Target, a site-specific RNA endonuclease from Muldoonvirus: MSAEVHIRRSKIRRMFEQQFRVLNNKIEQAMINTGYGAKFHIKYSPHFLDRVIMRDIEEKSVLDLLSSFGNEVVFEEVMDYLFLPPVPDDMKLDPNVRYRELRLEITNGKLWIGLTADKVQHSPDTYGLCCRMGIVNEKRMAGKTSTRLIDLRKD

Starting design, an 88-residue minibinder: MSSKEKAERILAAVFNRILVQMPEEERERYKERLRKAKRAVRKKVFTEMALPEDASPEEEAEWLRRVAEKAERAYEEFMALVERERRR

Structure prediction before any mutation:
Amino acid sequence: MSAEVHIRRSKIRRMFEQQFRVLNNKIEQAMINTGYGAKFHIKYSPHFLDRVIMRDIEEKSVLDLLSSFGNEVVFEEVMDYLFLPPVPDDMKLDPNVRYRELRLEITNGKLWIGLTADKVQHSPDTYGLCCRMGIVNEKRMAGKTSTRLIDLRKD
Amino acid sequence: MSSKEKAERILAAVFNRILVQMPEEERERYKERLRKAKRAVRKKVFTEMALPEDASPEEEAEWLRRVAEKAERAYEEFMALVERERRR
């Protein structure tokens, strides 16, 4: 990894740490405003950071798209997704239960960010959501199996 | 698990039963109405019926029973609407 890439990675990491804190405060405010009894906390994996750099995704575009999680309607949709039971580890599915999709995606039509819900809660009233994938693709179609899509174009 | 999260789990379980009974096309048709129905129940539970922070285990248990009753009433009303529209 060249010195220039390492320096850029460190700068983006520091920006994300600050801006994700701002974003998570907005999500808490959305919980308060909607009267929900729980919320979620957004974080990112090292792989997501590397993906942003390798694909030359503008960090402002990432933060702008993620800011939508502070919108009350989007917040409600994410919480409804998180309240669904996860697929059991033994894969013994109950046909009378709708299970949480394995992945969550959010898009504005150009940028797509994929997230996964943590198996263990971040803290007692807080679910963890981790950014895993980012791609710029205006021709990308909605995910097929086991993905919940939040498509901001439809609002 | 906090009392609020326990209540949220009860609400989610009851409303999940609605979704299981709907094909995907029907779920999309009712999506907004279901969201509004859930929000109305949640508002009642967490504001009109709010549990005090110092509630005893017995008070929490009674509160959760009332939460379940409110959720079941909302389920019944919603499914009655769906069934009326299915028969047209």

The site combines a loop running from target Thr34 to Ala38, an acidic helical stretch bearing Glu72, Glu76 and Asp80, and the hydrophobic pair Phe83 and Leu84, with Arg98, Tyr127 and Arg148 nearby. The binder's first helix lies across Gly37, Phe83 and Arg98, while its second offers basic side chains to the acidic stretch. Nothing here was measured: all structures and binding effects are computational predictions.

Each candidate makes one or more replacements in the incumbent, the best design so far, and is compared with it.

After Lys31Arg, the binder is predicted to hold the target about as tightly as the starting design does. Lys31, on the second helix, only grazes target Glu77, whereas arginine forms a salt bridge with it. An ion pair at the rim of an interface competes with water, which may be why this one adds nothing evident. The starting design remains the incumbent.

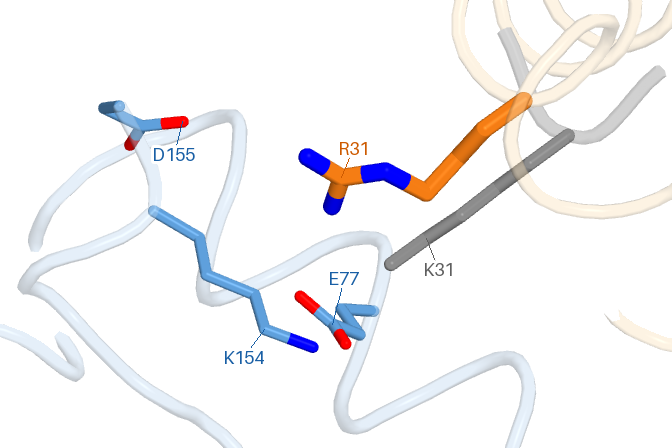
Lys31Arg near target Glu77, Lys154 and Asp155, with the old side chain gray, the new one orange and target residues blue, as in all close-ups. In every panel, a dashed line is a polar contact in that particular model; the text goes by what most predictions agree on, which may be fewer bonds.

For Glu5Lys, computed affinity declines from the incumbent's. Glu5, on the first helix, hydrogen-bonds to target Gln121 but sits close to the like-charged Asp125. Reversing its charge might seem to relieve that repulsion, yet the lysine candidate cannot be placed on the target with confidence. There are no reliable new contacts to explain the decline, and the replacement is dropped.

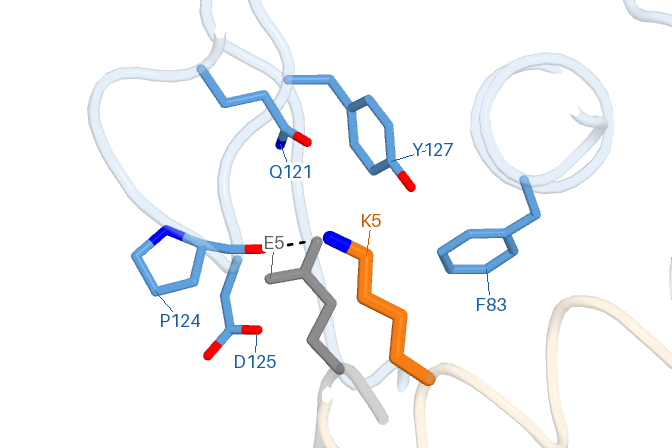
Glu5Lys with target Phe83, Gln121, Asp125 and Tyr127.

Together, Glu5Lys, Glu8Ser and Lys38Arg leave a weaker predicted binder. In the incumbent, Glu8 rests against target Gly37 and Phe83 and hydrogen-bonds to the Gly37 backbone, while Lys38 pairs with Asp80. The candidate's binding position is again uncertain. Since Glu5Lys is unfavorable alone, this says little about its companions, and none is kept.

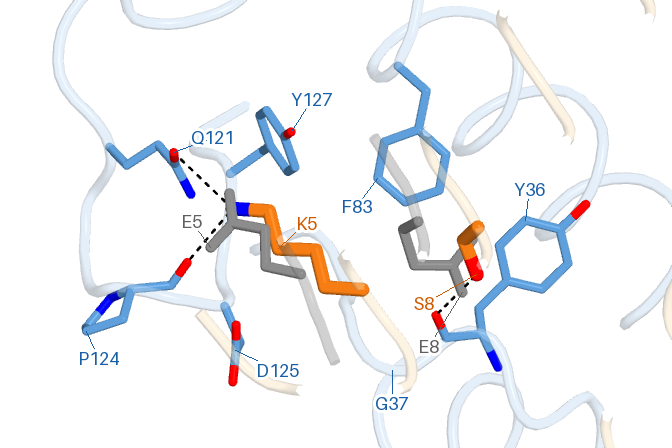
Glu5Lys and Glu8Ser with target Tyr36, Gly37, Phe83, Gln121 and Asp125.

With Lys4Met, the binder is expected to grip more loosely than the incumbent. Lys4, early in the first helix, leans on target Gly37. Methionine offers a similarly long chain without the charge, but no dependable complex emerges. The lysine's modest contact does not explain this sensitivity. Lys4 stays.

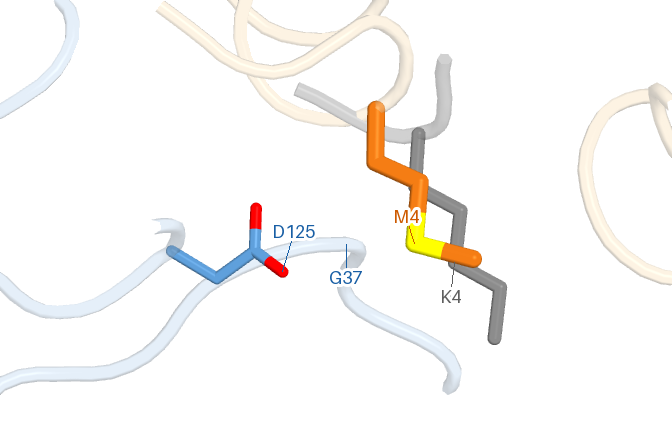
Lys4Met beside target Gly37 and Asp125.

For Glu8Phe, Ala12Ile and Phe46Asn combined, the prediction is a large improvement over the incumbent. On the first helix, Phe8 gives up glutamate's hydrogen bond to target Gly37 and packs against the rings of Tyr36 and Phe83. One turn along, Ile12 keeps alanine's contact with Phe83 and also reaches Asp80. On the second helix, Phe46 hardly meets the target loop, whereas Asn46 sits against Gly35 and hydrogen-bonds to the backbone of Thr34 and Gly35.

Neighboring contacts rearrange too. Binder Glu5 and Arg9 now lie against Phe83, Ser2 switches its hydrogen bond from Asp125 to the Gly37 backbone, and the bonds from Glu5 to Gln121 and from Asn16 to Arg98 disappear. A plausible reading is that larger hydrophobic groups bury the target's aromatic surface while a small amide suits its exposed backbone, though no replacement can be credited individually. All three enter the new incumbent.

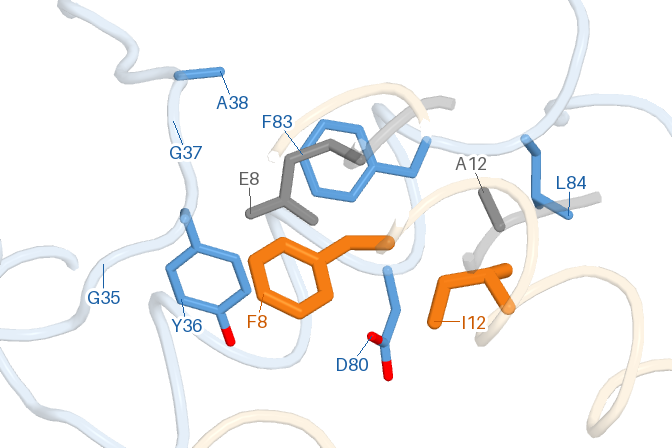
Glu8Phe and Ala12Ile with target Tyr36, Gly37, Asp80, Phe83 and Leu84.

Arg35Ile makes the binder much weaker in the model. Arg35, on the second helix, lies along target Val73 and Glu76 and forms a salt bridge with the latter. The short, branched isoleucine keeps no consistent contact. Binder Lys31 picks up a salt bridge to Glu77, but this apparently cannot make up for losing arginine's reach and charge. Arg35 is retained.

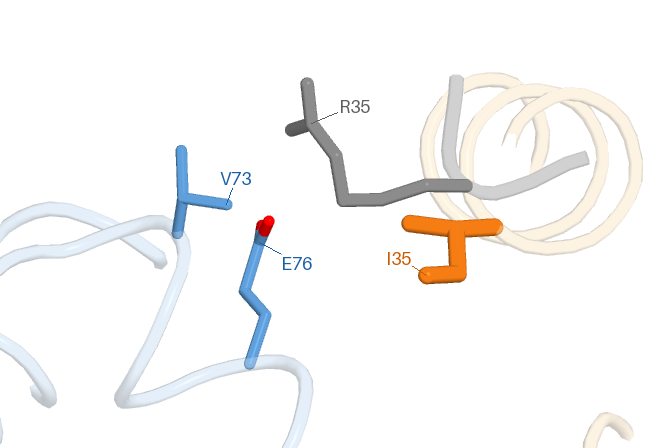
Arg35Ile opposite target Val73 and Glu76.

After Arg42Trp, the predicted hold is far looser than the incumbent's. Arg42, further along the second helix, packs against target Tyr36, hydrogen-bonds to it and to the Thr34 backbone, and forms a salt bridge with Glu76. It thus links the loop to the acidic helix. Tryptophan has neither the charge nor the same capacity to donate hydrogen bonds, which may be why the candidate has no well-defined position. It is set aside.

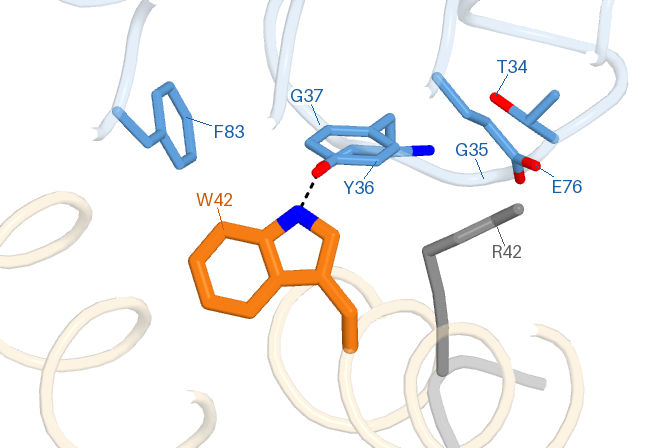
Arg42Trp among target Thr34, Gly35, Tyr36 and Glu76.

Ser2Tyr brings a steep decline in computed affinity. Ser2, in the loop before the first helix, hydrogen-bonds to the backbone of target Gly37. Tyrosine rests against Asp125 instead, and binder Asn46 loses its bond to Thr34. The bulky ring may disturb how the binder meets the target loop, so serine stays.

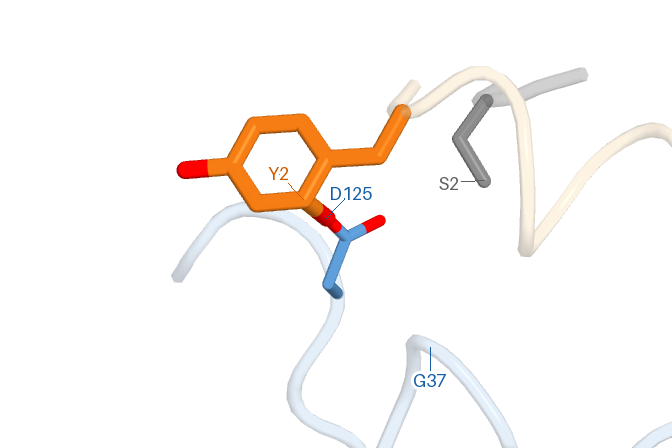
Ser2Tyr with target Gly37 and Asp125.

The combination of Glu5Tyr, Arg9Phe and Arg42Gln leaves a far weaker predicted binder. In the incumbent, Glu5 and Arg9 both pack against target Phe83 and hydrogen-bond to Tyr127, and Arg9 also bonds to the Phe83 backbone. The candidate alters both while removing the charge that Arg42 offers Glu76. Its placement is unreliable, and the loss cannot be assigned to any one change. The incumbent stands.

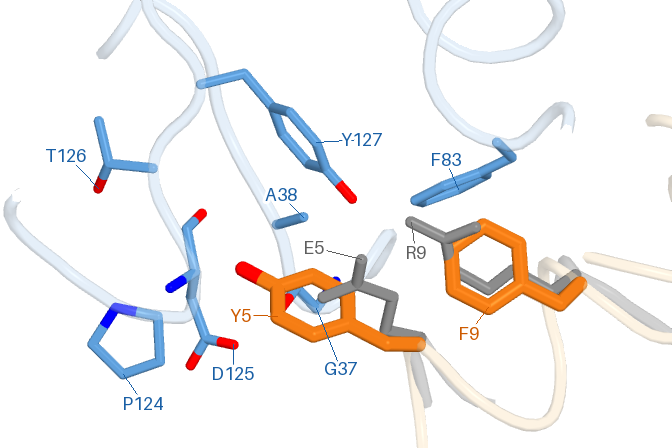
Glu5Tyr and Arg9Phe, with the candidate laid onto the incumbent's pose, near target Phe83, Asp125 and Tyr127.

With Lys4Gln, the modelled binder holds on much more loosely. Where lysine rests on target Gly37, glutamine only brushes Gly35, Tyr36 and Gly37. New packing elsewhere, including binder Phe8 against Gly35 and Val20 against Arg98, does not rescue it. Methionine and glutamine both remove a positive charge, so that charge may matter, although the contacts reveal no partner for it. Lysine is kept.

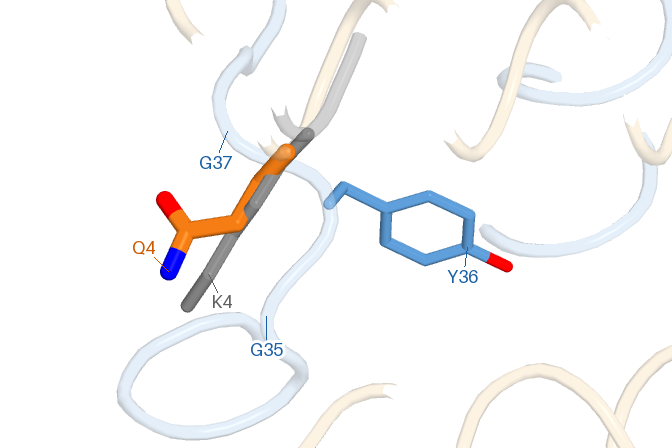
Lys4Gln beside target Gly35, Tyr36 and Gly37.

For Arg35Tyr, predicted affinity falls far below the incumbent's. Tyrosine preserves arginine's packing on target Val73 and Glu76 but cannot form the salt bridge. Binder Ser2 and Asn46 also lose hydrogen bonds to the target loop, while contacts appear with Leu84, Lys154 and Glu77. Taken with the isoleucine result, this suggests that filling the space is not enough and that position 35 needs its positive charge. The candidate is discarded.

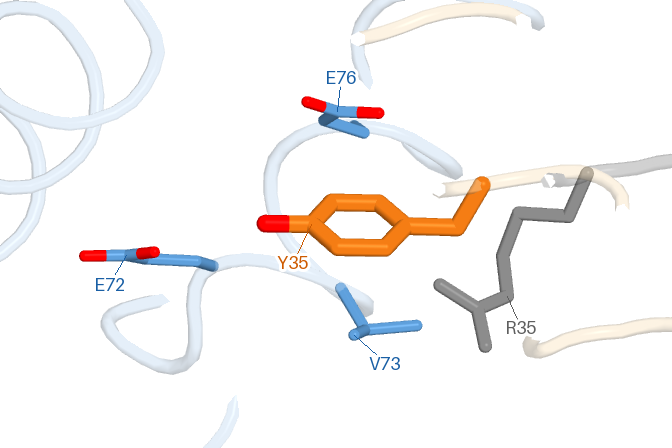
Arg35Tyr opposite target Glu72, Val73 and Glu76.

Arg9Glu, Ile12Ala and Lys31Glu together yield a much weaker binder by prediction. The first reverses the charge of a residue bonded to target Phe83 and Tyr127, the second trims the side chain covering Asp80 and Phe83, and the third puts an acid near Glu77. Any of these could contribute, and without a trustworthy complex they cannot be told apart. None goes forward.

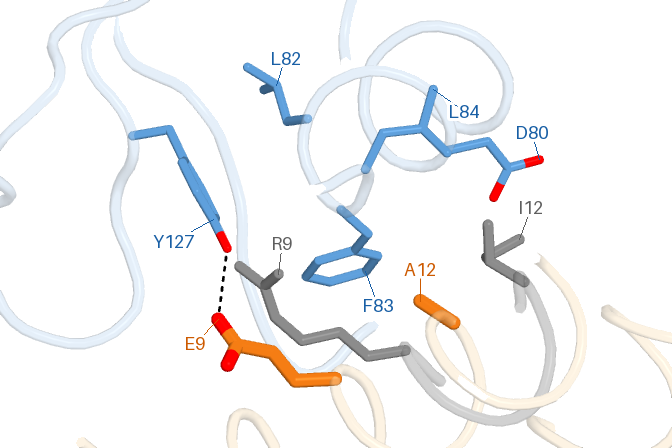
Arg9Glu and Ile12Ala with target Asp80, Phe83, Leu84 and Tyr127.

After Asn16Glu, the binder is predicted to hold the target more tightly than the incumbent does. Asn16, on the first helix, makes only glancing contact with target Leu84 and Arg98. Glutamate is a carbon longer and negatively charged, and it packs against Leu84 while forming a salt bridge with Arg148. Binder Ile12 now reaches Leu84 as well, although Asn46 loses its bond to Thr34. The gain probably comes from matching a basic patch while covering the adjacent hydrophobic surface. This candidate becomes the incumbent.

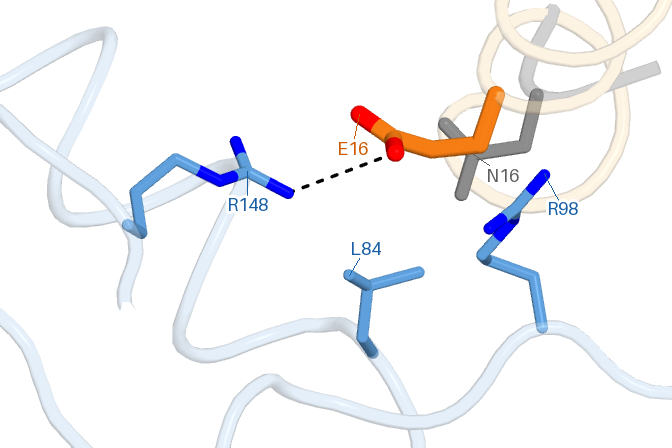
Asn16Glu with target Leu84, Arg98 and Arg148.

Arg9Phe on its own gives a large decline in computed affinity. Phenylalanine still packs against target Phe83 and removes a positive charge from beside Arg100, but it cannot hydrogen-bond to Tyr127. Binder Glu5 also loses its packing on Tyr127, and Glu16 its salt bridge to Arg148. Arginine's polar contact seems to help seat the first helix, outweighing any repulsion, and Arg9 remains.

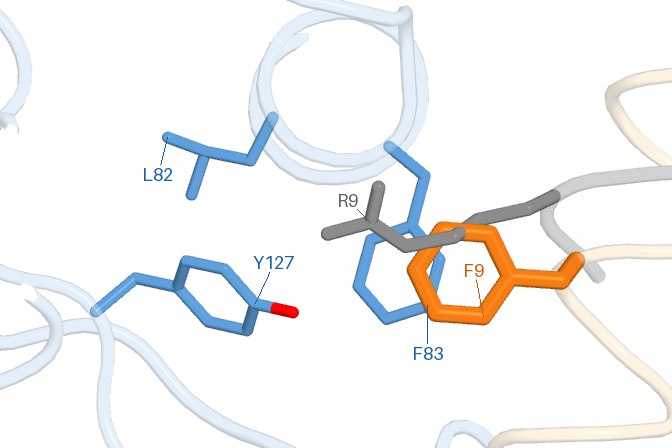
Arg9Phe near target Leu82, Phe83 and Tyr127.

Ile12Val, Lys31Arg and Arg42Leu jointly leave the binder far weaker in the model. Val12 touches the same target residues as isoleucine: Asp80, Phe83 and Leu84. Position 31 goes from grazing Asp155 to having no lasting contact. Leu42 rests on Gly35 and Tyr36 without arginine's hydrogen bonds or salt bridge, and binder Leu19 loses contact with Arg98. Position 42 shows the clearest chemical loss, but this candidate alone cannot establish the cause. The incumbent is unchanged.

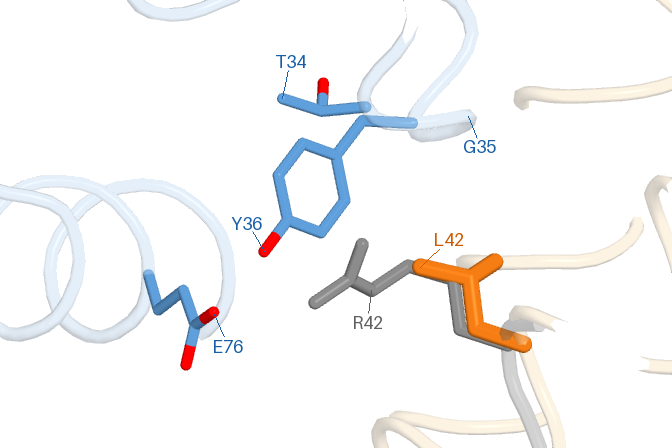
Arg42Leu with target Thr34, Gly35, Tyr36 and Glu76.

With Glu16Thr, Glu28Trp and Lys31Gln, the expected grip is much looser than the incumbent's. Thr16 keeps the contact with target Leu84 but has no salt bridge to Arg148. On the second helix, Trp28 packs against Lys154, which glutamate only skimmed, and Gln31 makes slight contact with the same lysine. The binder also shifts on the target. Either the lost ion pair or the added bulk could be responsible, and all three replacements are dropped.

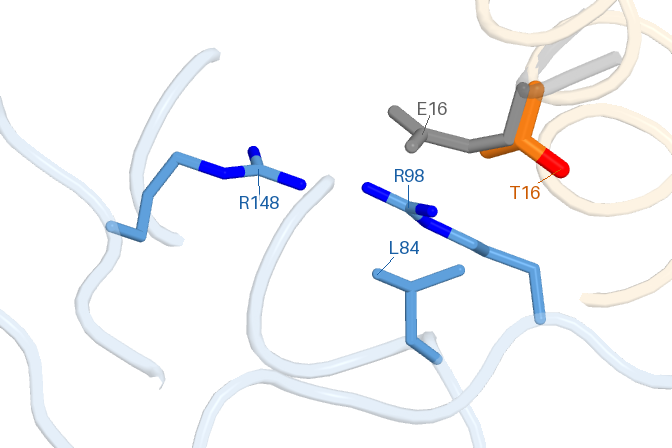
Glu16Thr with target Leu84, Arg98 and Arg148.

For Arg42Leu alone, predicted affinity declines sharply. Leucine again lies against target Gly35 and Tyr36, without the polar links to Thr34, Tyr36 and Glu76. Binder Lys4 loses contact with Gly37 and Ile12 with Leu84, though Lys31 gains a salt bridge to Glu77. This replacement is therefore enough to cause a large loss, suggesting that hydrophobic packing cannot substitute for arginine's polar head. Arg42 stays.

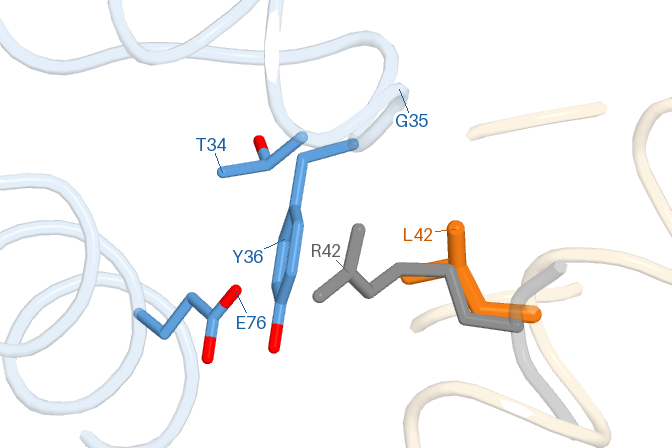
Arg42Leu beside target Thr34, Gly35, Tyr36 and Glu76.

Arg42Trp, now in the incumbent carrying Glu16, leaves a far weaker predicted binder. As before, it removes the arginine linking target Thr34, Tyr36 and Glu76, and no convincing binding position is found. The salt bridge available at position 16 evidently does not make this arginine dispensable. The incumbent is retained.

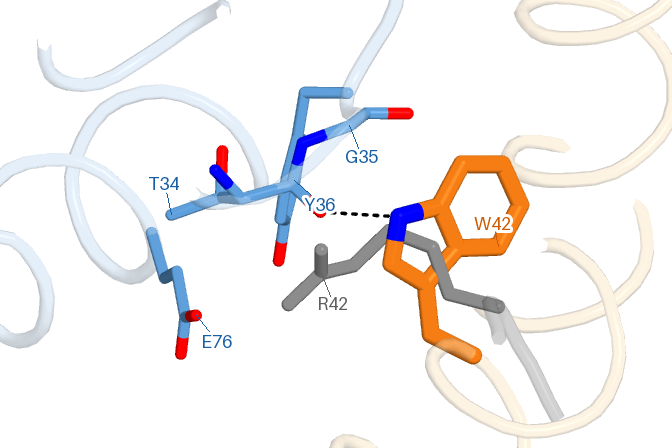
Arg42Trp facing target Thr34, Gly35, Tyr36 and Glu76.

The best design overall carries Glu8Phe, Ala12Ile, Asn16Glu and Phe46Asn. It is predicted to bind far better than the starting design, with a confidently modelled interface.

Final design: MSSKEKAFRILIAVFERILVQMPEEERERYKERLRKAKRAVRKKVNTEMALPEDASPEEEAEWLRRVAEKAERAYEEFMALVERERRR

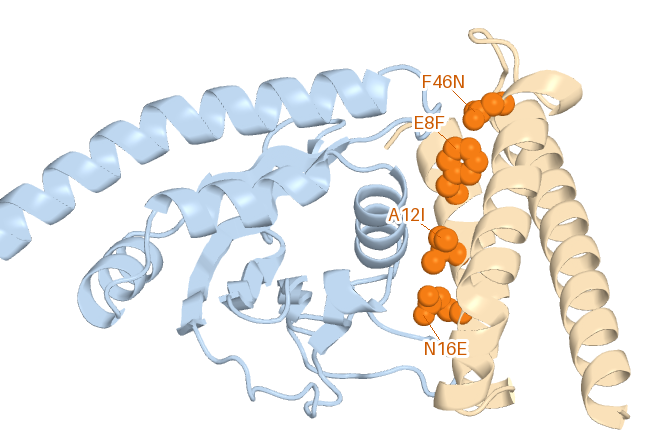
The whole final complex, with the target pale blue, the binder pale orange and the side chains that differ from the start shown as orange spheres.

For this target, the predictions favor a first helix that covers the hydrophobic patch and secures its edges with polar contacts. An aromatic residue at binder position 8 meets target Tyr36 and Phe83, and a branched hydrophobic residue at 12 spans Asp80, Phe83 and Leu84. The evidence for these two is shared with that for asparagine at 46, which bonds to the Gly35 backbone. At the edges, Glu5 and Arg9 hydrogen-bond to Tyr127, and glutamate at 16 reaches Arg148.

On the second helix, the predictions favor long, positively charged side chains. Arg35 and Arg42 both pair with target Glu76, and Arg42 also ties in the loop at Thr34 and Tyr36. Lys38 and Arg39 complete this face by pairing with Asp80, Glu72 and Glu76, although neither is tested alone.

The predictions argue against hydrophobic or aromatic substitutes for the arginines at 9, 35 and 42, even where packing survives. They also disfavor tyrosine at 2, methionine or glutamine at 4, and lysine at 5, while an extra salt bridge from position 31 brings no evident benefit. The favored binder places its hydrophobic bulk over target Phe83 and keeps its charged and hydrogen-bonding partners around that patch.